# Mutating a minibinder against a neuronal pentraxin-2-like protein

Our target is a neuronal pentraxin-2-like protein from Ptychodera flava, possibly a single domain of it.

Target sequence: MAAVTACLWVKTSPPGTKATLVSYAASTHDNEFVMDPAASLMLYVKGTQLSADLNVADGQWHHVCATWSSNGGNWAYYDNGAVFRTGSGLRSGDTITGGGIITLGQEQDKVGGN

Starting binder: GRLLILASFYADVENPEEAIAKEREEKKDEAKEFEEEAEKNKGEAVIEVRPTPDENGTFEAAFAYDD

Predicted structure:
Amino acid sequence: MAAVTACLWVKTSPPGTKATLVSYAASTHDNEFVMDPAASLMLYVKGTQLSADLNVADGQWHHVCATWSSNGGNWAYYDNGAVFRTGSGLRSGDTITGGGIITLGQEQDKVGGN
Amino acid sequence: GRLLILASFYADVENPEEAIAKEREEKKDEAKEFEEEAEKNKGEAVIEVRPTPDENGTFEAAFAYDD
Repeated sequence: MAAVTACLWVKTSPPGTKATLVSYAASTHDNEFVMDPAASLMLYVKGTQLSADLNVADGQWHHVCATWSSNGGNWAYYDNGAVFRTGSGLRSGDTITGGGIITLGQEQDKVGGN
Repeated sequence: GRLLILASFYADVENPEEAIAKEREEKKDEAKEFEEEAEKNKGEAVIEVRPTPDENGTFEAAFAYDD
């Protein structure tokens, strides 16, 4: 995958540091694509992490999206349809490995296991 | 506390802002319905996986739990 867009309608309370919203593990990395924690979101691509510092753990519904592109390593976080933070150079030229396992929440797995 | 997630994944989307706006509007009602369903199953984890009709092979998943 040369680009990923992951979108969530999410509601959580209390403001927690424990929730991993999305964790995608593939054969190449356990942290192939990750959005956590809910109170201060980071973005992981192929084990490389950065802080977007978006808090969605305030007890309200949020529409949260994270985007990434191999072209330039460009990434963005969106909150309720508006861009919140962007950056570049995150794993530029790499691809996200397919065929992995997606986990939502605190390791409650609906697509595959740990 | 309760954690509710309705997630959609898209591979190789060229115009993510357009996809985001469409996703937000189309899934808003589903998020509300999922919250109502999770309330009926209070104290249980609720997990759903729904295939999306996207040509890029994307999917939907829903998750809820009570602490």

Every structure here is computed, and every outcome rests on a prediction about the interface rather than a measured affinity.

## Phe59Tyr + Phe63Leu

We begin with Phe59Tyr + Phe63Leu, which is predicted to bind about as well as the starting design, so that design remains our baseline. Binder Tyr59 gives up phenylalanine's contact with target Ile102, while Leu63 still rests against target Leu104 and Gly105. Apparently position 63 can manage without a ring.

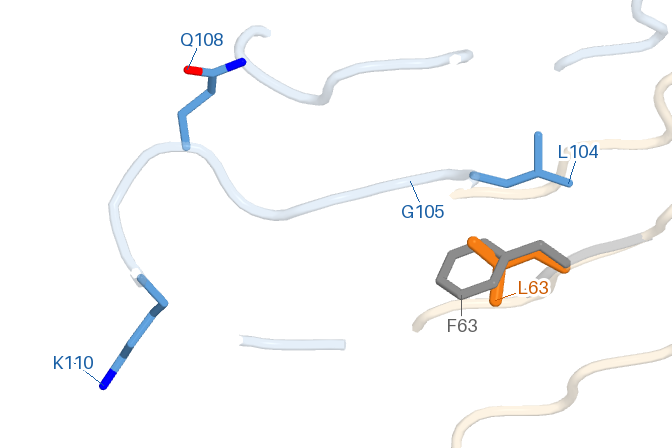
Phe63Leu beside target Leu104 and Gly105, with the old side chain gray, the new one orange and target residues blue. These views use one predicted model apiece and draw its polar contacts as dashes; the text follows the consensus of the predictions, so the two can differ.

## Arg24Lys + Asp66Ile

Arg24Lys + Asp66Ile is predicted to bind better and becomes the baseline. On the binder's helix, Lys24 keeps arginine's contacts with target Trp9, His63 and Asn80, losing a hydrogen bond to Asn80 but gaining a backbone one to His63. Ile66 reaches target Gly105, where aspartate had no lasting contact. Either mutation could be responsible.

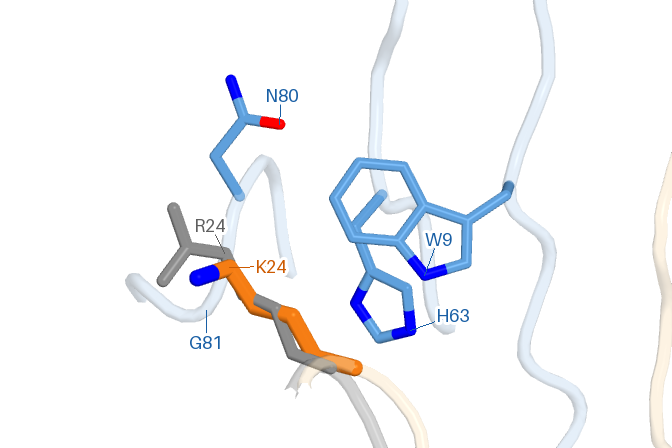
Arg24Lys with target Trp9, His63, Asn80 and Gly81.

## Glu23Ile + Glu35Asp

With Glu23Ile + Glu35Asp, the model expects worse binding, and we keep the baseline. Binder Ile23 still touches target Cys7, but a hydrocarbon side chain cannot make glutamate's hydrogen bond to target His63. Asp35 preserves both the salt bridge to target Lys11 and the hydrogen bond to Trp61. That makes position 23 the likelier cause.

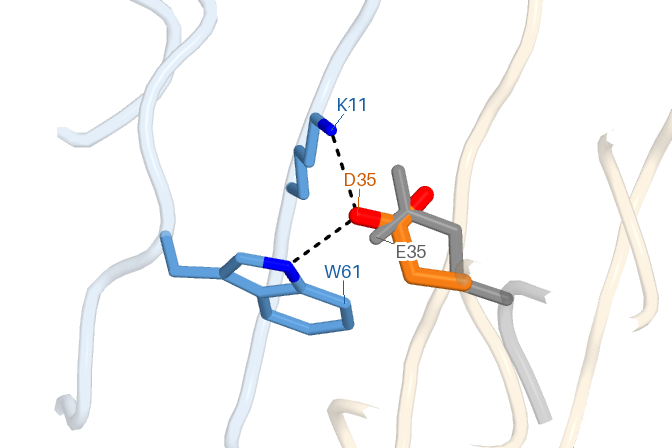
Glu35Asp with target Lys11 and Trp61.

## Leu4Ile + Glu23Asp

Leu4Ile + Glu23Asp is predicted to bind better, so we carry both forward. Binder Ile4 keeps its backbone pairing with target Lys11 and now lies against that residue as well as Trp61. Its branching near the backbone suits a strand. Asp23 retains the hydrogen bond to target His63 and adds close contact with it, so both mutations plausibly contribute.

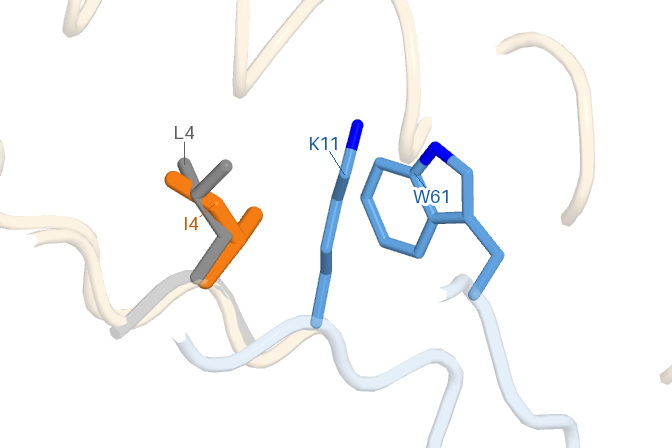
Leu4Ile with target Lys11 and Trp61.

## Arg2Tyr + Ile5Tyr

For Arg2Tyr + Ile5Tyr, predicted binding is far worse, and the baseline stands. Binder Tyr2 removes a positive charge near target Lys11, but loses backbone pairing with Ser13 and moves toward Ala19 and Gly105. Tyr5 abandons isoleucine's hydrophobic contacts with target Leu21 and Leu104, and pairs with the backbone of Trp9. This end of the strand seems to have shifted.

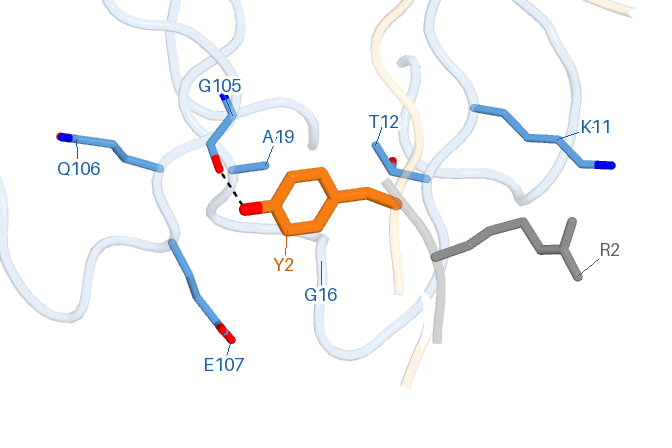
Arg2Tyr with target Lys11, Thr12, Ala19 and Gly105.

## Ile4Asp + Ile5Tyr

Ile4Asp + Ile5Tyr is also predicted to bind far worse, and we drop it. Binder Asp4 keeps its backbone pairing but loses side-chain contact with target Lys11. Tyr5 touches target Leu8, Val10, Leu104 and Gly105, yet again misses Leu21. Notice that both large losses share Tyr5. Its bulky, polar-tipped ring may fit this hydrophobic patch poorly, although we never see it alone.

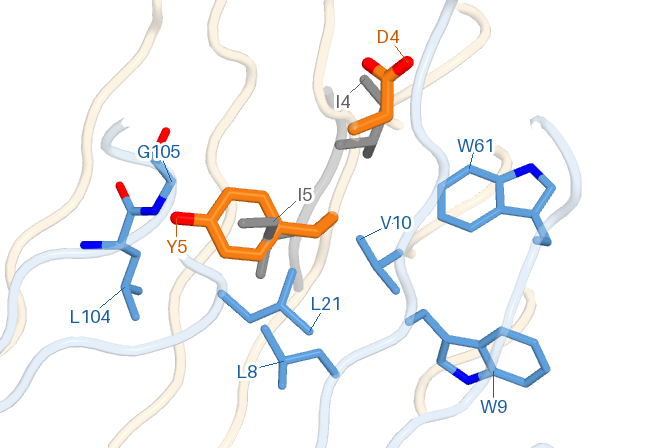
Ile4Asp + Ile5Tyr with target Leu8, Val10, Leu21, Trp61 and Leu104.

## Ile4Leu + Ser8Thr + Asp12Asn + Glu14Lys

Ile4Leu + Ser8Thr + Asp12Asn + Glu14Lys leaves predicted binding about level, and none is kept. Binder Leu4 and Thr8 reproduce the old contacts, Asn12 still hydrogen-bonds to the backbone of target Ala2 and Ala3, and position 14 stays off the interface. So position 12 seems not to need a charge.

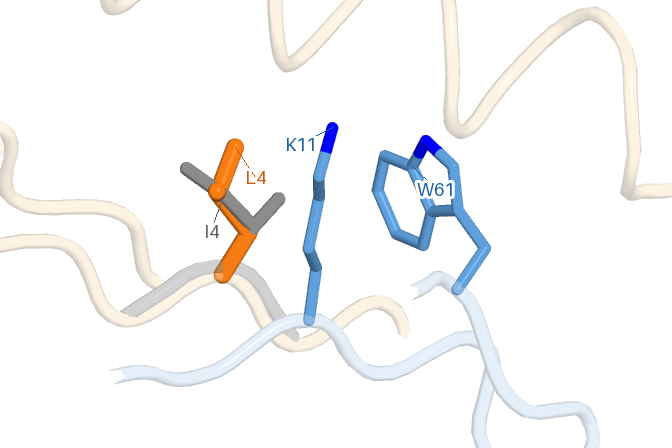
Ile4Leu beside target Lys11 and Trp61.

## Gly1Phe + Pro16Thr + Ala31Met + Lys32Ile

The model expects Gly1Phe + Pro16Thr + Ala31Met + Lys32Ile to bind worse, so we stay with the baseline. Binder Phe1 reaches target Pro15, Gly16 and Glu107, Thr16 sits closer to target Thr67, and Met31 keeps alanine's contacts with target Trp9 and Trp61. Ile32, however, loses lysine's contact with Trp61. The added contacts bring no net predicted gain, and we cannot assign the loss to one mutation.

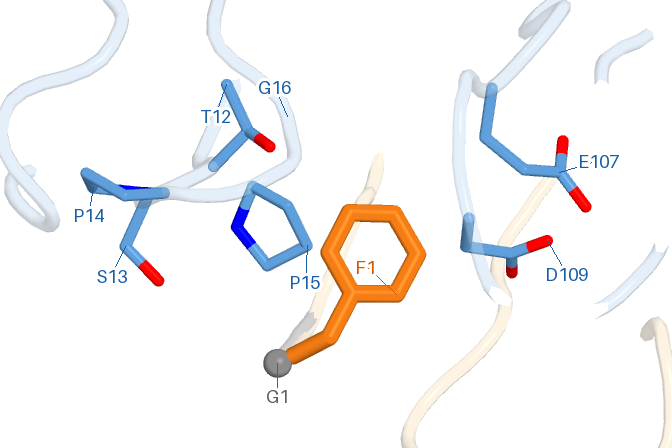
Gly1Phe with target Pro15, Gly16 and Glu107.

## Tyr10Asn + Glu35Leu

Tyr10Asn + Glu35Leu is predicted to bind far worse and is set aside. Binder Asn10 still pairs with the backbone of target Thr5, but no longer covers that residue as the ring did. Leu35 stays against target Trp61 but, being uncharged, forfeits the salt bridge to Lys11. Binder Phe9 also loses target Ala6 and Val22, so several losses may add up.

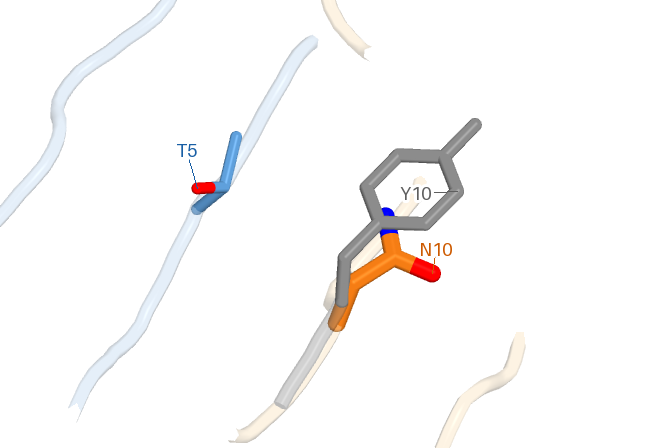
Tyr10Asn with target Thr5.

## Ile4Phe + Phe63Trp

Ile4Phe + Phe63Trp gives worse predicted binding, leaving the baseline in place. Binder Phe4 keeps isoleucine's contacts, though nearby Arg2 loses its hold on target Lys11 and Thr12. Trp63 loses target Gly105 and only grazes Leu104. Since leucine kept both contacts, tryptophan may simply be too large here.

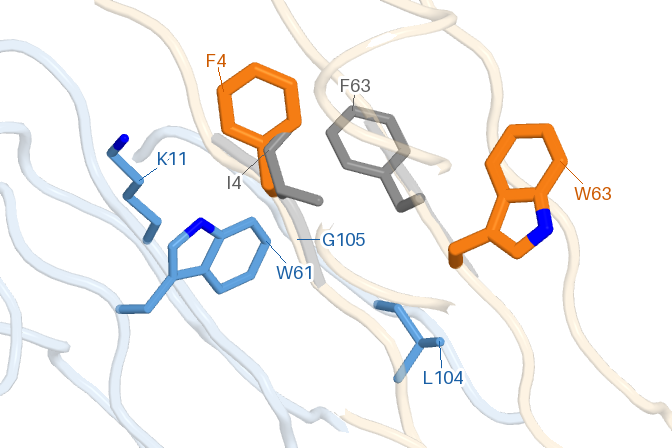
Ile4Phe + Phe63Trp with target Lys11, Trp61, Leu104 and Gly105.

## Leu3Glu + Ile4Met + Tyr10Leu + Ala62Ser

Leu3Glu + Ile4Met + Tyr10Leu + Ala62Ser is predicted to bind far worse, and we discard it. Binder Glu3 trades leucine's contacts with target Ala19 and Gly105 for a hydrogen bond to the backbone of Gln106. Met4 and Leu10 keep their partners, and Ser62 stays peripheral. Placing a charge at a nonpolar contact is one plausible cost; losing the ring at position 10 is another.

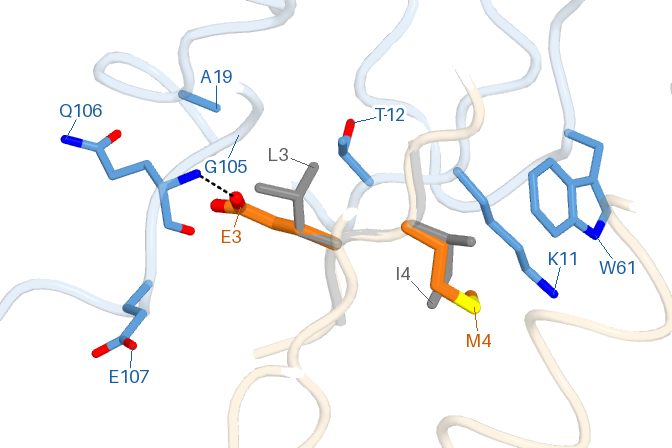
Leu3Glu + Ile4Met with target Lys11, Ala19, Trp61, Gly105 and Gln106.

## Lys24Tyr + Phe59Trp

Predicted binding hardly moves with Lys24Tyr + Phe59Trp, and neither does the baseline. Binder Tyr24 reproduces lysine's contacts with target Trp9, His63 and Asn80, suggesting that covering this surface matters more than charge. Trp59 loses target Ile102, as tyrosine did, again with no evident penalty.

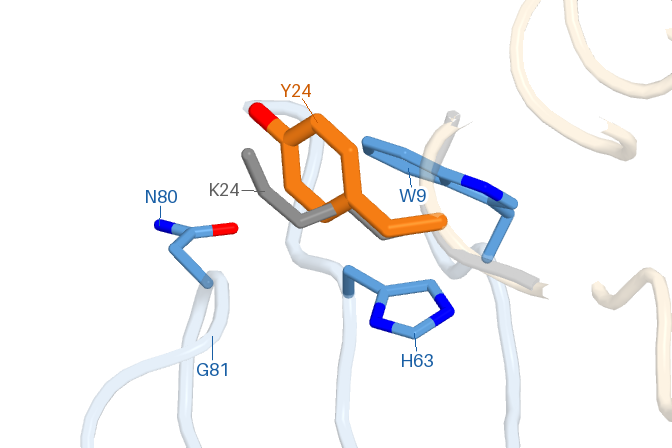
Lys24Tyr with target Trp9, His63 and Asn80.

## Ser8Thr + Val49Thr

Ser8Thr + Val49Thr is predicted to bind better, giving us a new baseline. Binder Thr8 makes serine's backbone pairing with target Cys7, position 49 stays away from the target, and binder Ile5 picks up target Leu8. Threonine favors strands, but Ser8Thr also appeared in a step with no net change. The contacts do little to explain this gain.

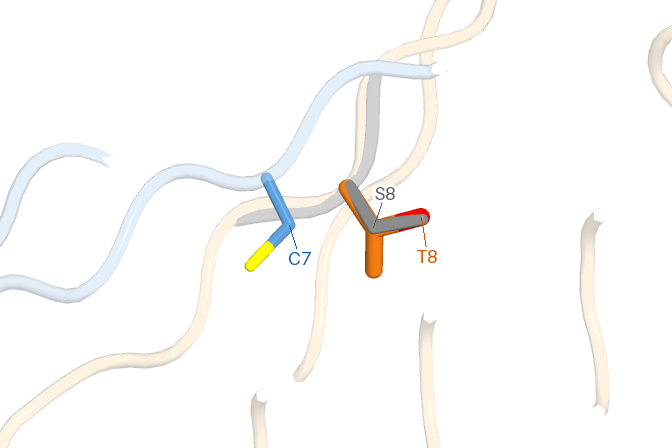
Ser8Thr with target Cys7.

## Arg2Tyr + Ile4Val + Arg50Met + Phe59Thr

With Arg2Tyr + Ile4Val + Arg50Met + Phe59Thr, the model expects better binding, and we keep the whole set. This time binder Tyr2 holds the pairing with target Ser13, lies against Lys11 and adds a backbone hydrogen bond to Thr12. Val4 gives up side-chain contact with target Lys11 but keeps Trp61, Thr59 still touches target Ile102, and Met50 has no lasting contact.

An uncharged neighbor may suit target Lys11, though this step doesn't isolate that effect. It does strengthen our suspicion that Tyr5 drove the earlier loss with Arg2Tyr.

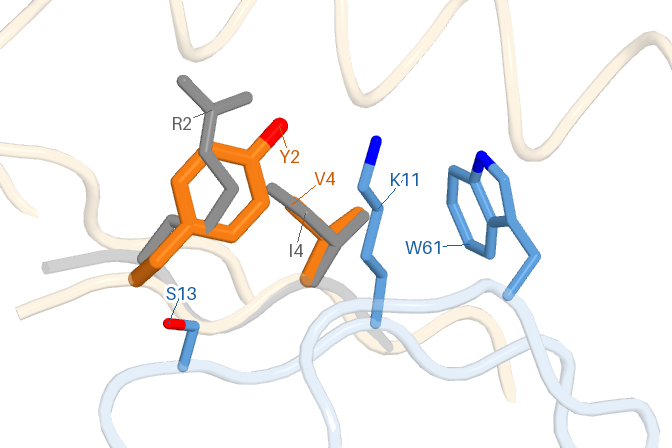
Arg2Tyr + Ile4Val with target Lys11, Ser13 and Trp61.

## Tyr2Trp + Glu35Ile

Tyr2Trp + Glu35Ile is predicted to bind far worse, so the baseline holds. Binder Trp2 actually makes broader contact, along target Lys11, Thr12 and Ser13. Ile35 stays against target Trp61 but loses the salt bridge to Lys11. As with Glu35Leu, a large predicted drop accompanies the missing charge, which points to that bridge.

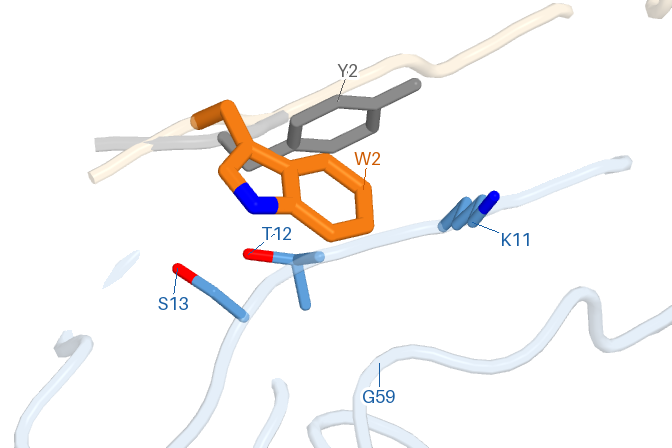
Tyr2Trp with target Lys11, Thr12 and Ser13.

## Ile5Met + Tyr10Arg + Asp12Ser + Ala62Glu

For Ile5Met + Tyr10Arg + Asp12Ser + Ala62Glu, the prediction is worse binding, and nothing is kept. Binder Met5 retains its hydrophobic partners and adds target Val10, Arg10 still meets target Thr5, and Glu62 stays peripheral. Ser12 keeps its backbone pairing but loses target Met1 and the side-chain hydrogen bonds to Ala2 and Ala3, perhaps because it is too short. That could explain the decline, as could losing Tyr10.

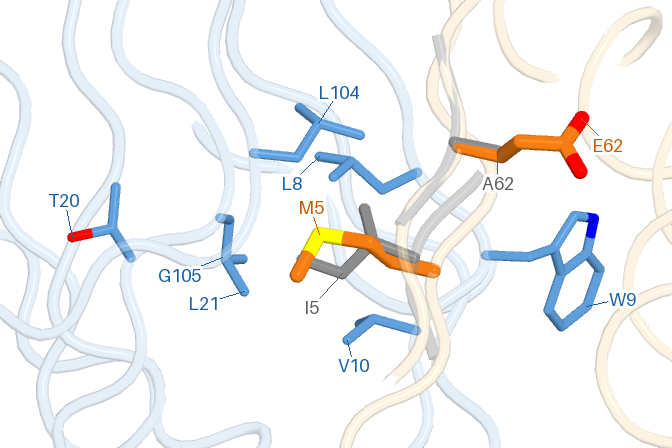
Ile5Met + Ala62Glu with target Leu8, Val10, Leu21 and Leu104.

## Phe9Met + Glu48Val

Phe9Met + Glu48Val is predicted to bind about equally well, and we leave the baseline alone. Binder Met9 keeps target Ile102 while exchanging Ala6 and Val22 for Val4, Tyr24 and Phe33. A flexible hydrophobic side chain can apparently settle elsewhere in this patch. Position 48 remains off the interface.

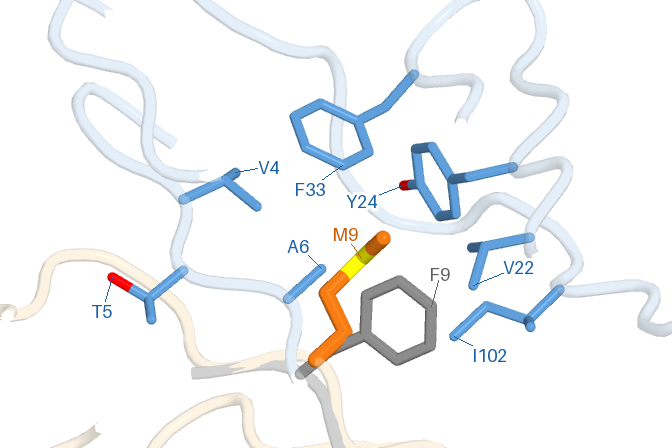
Phe9Met with target Val4, Ala6, Val22, Tyr24, Phe33 and Ile102.

## Gly1Asp + Asn15Asp

Gly1Asp + Asn15Asp makes no real difference to predicted binding and is not adopted. Neither binder loop position has a lasting target contact before or after, so the new charges seem to have little to act on.

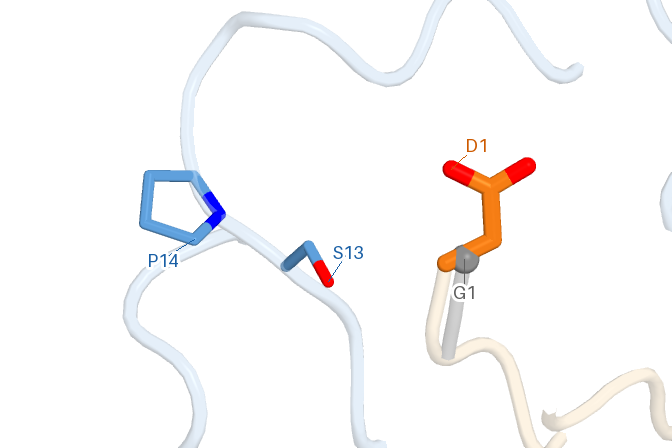
Gly1Asp with target Ser13 and Pro14.

## Gly1Asp + Glu48Val

The model rates binding for Gly1Asp + Glu48Val about the same as the baseline, which stays. Binder Asp1 merely brushes target Pro15, and Val48, like glutamate, has no lasting contact.

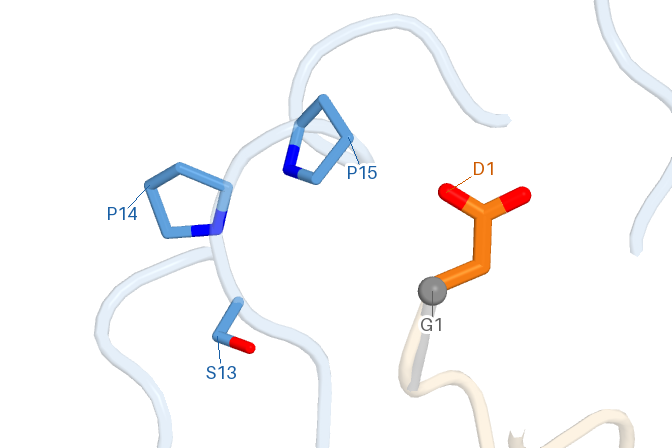
Gly1Asp with target Ser13, Pro14 and Pro15.

## What this target wants from a binder

Our best design carries Arg2Tyr + Leu4Val + Ser8Thr + Glu23Asp + Arg24Lys + Val49Thr + Arg50Met + Phe59Thr + Asp66Ile. It is predicted to bind far better than the starting design, with a confidently modelled interface.

Final binder: GYLVILATFYADVENPEEAIAKDKEEKKDEAKEFEEEAEKNKGEAVIETMPTPDENGTTEAAFAYID

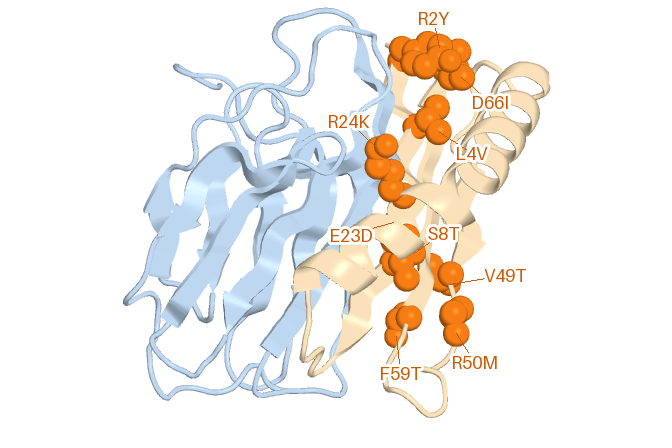
The final complex, with the target pale blue, the binder pale orange and side chains that differ from the start shown as orange spheres.

Because the mutations came in groups, these lessons are inferences. The predictions favor a binder strand whose even positions, from 2 to 12, pair with the target's backbone from Ser13 back to Ala3. They favor nonpolar side chains in between: leucine at 3, isoleucine at 5 against target Leu8, Leu21 and Leu104, and phenylalanine or methionine at 9 near target Ile102. Position 4 does well with valine or isoleucine, 2 and 10 with tyrosine, and 12 with aspartate or asparagine.

Along the binder's helix, the predictions favor glutamate at 35 for target Lys11 and a hydrogen-bonding side chain at 23 for target His63. Lysine or tyrosine at 24 covers target Trp9 and His63, while the unchanged Glu17 and Ile20 meet target Tyr78. On the binder's third strand, phenylalanine or leucine suits 63, and 59 is permissive.

The predictions argue most consistently against tyrosine at 5, a hydrophobic residue at 35 and replacing Tyr10. With less evidence, they also discourage a charge at 3, serine at 12, isoleucine at 23 and tryptophan at 63.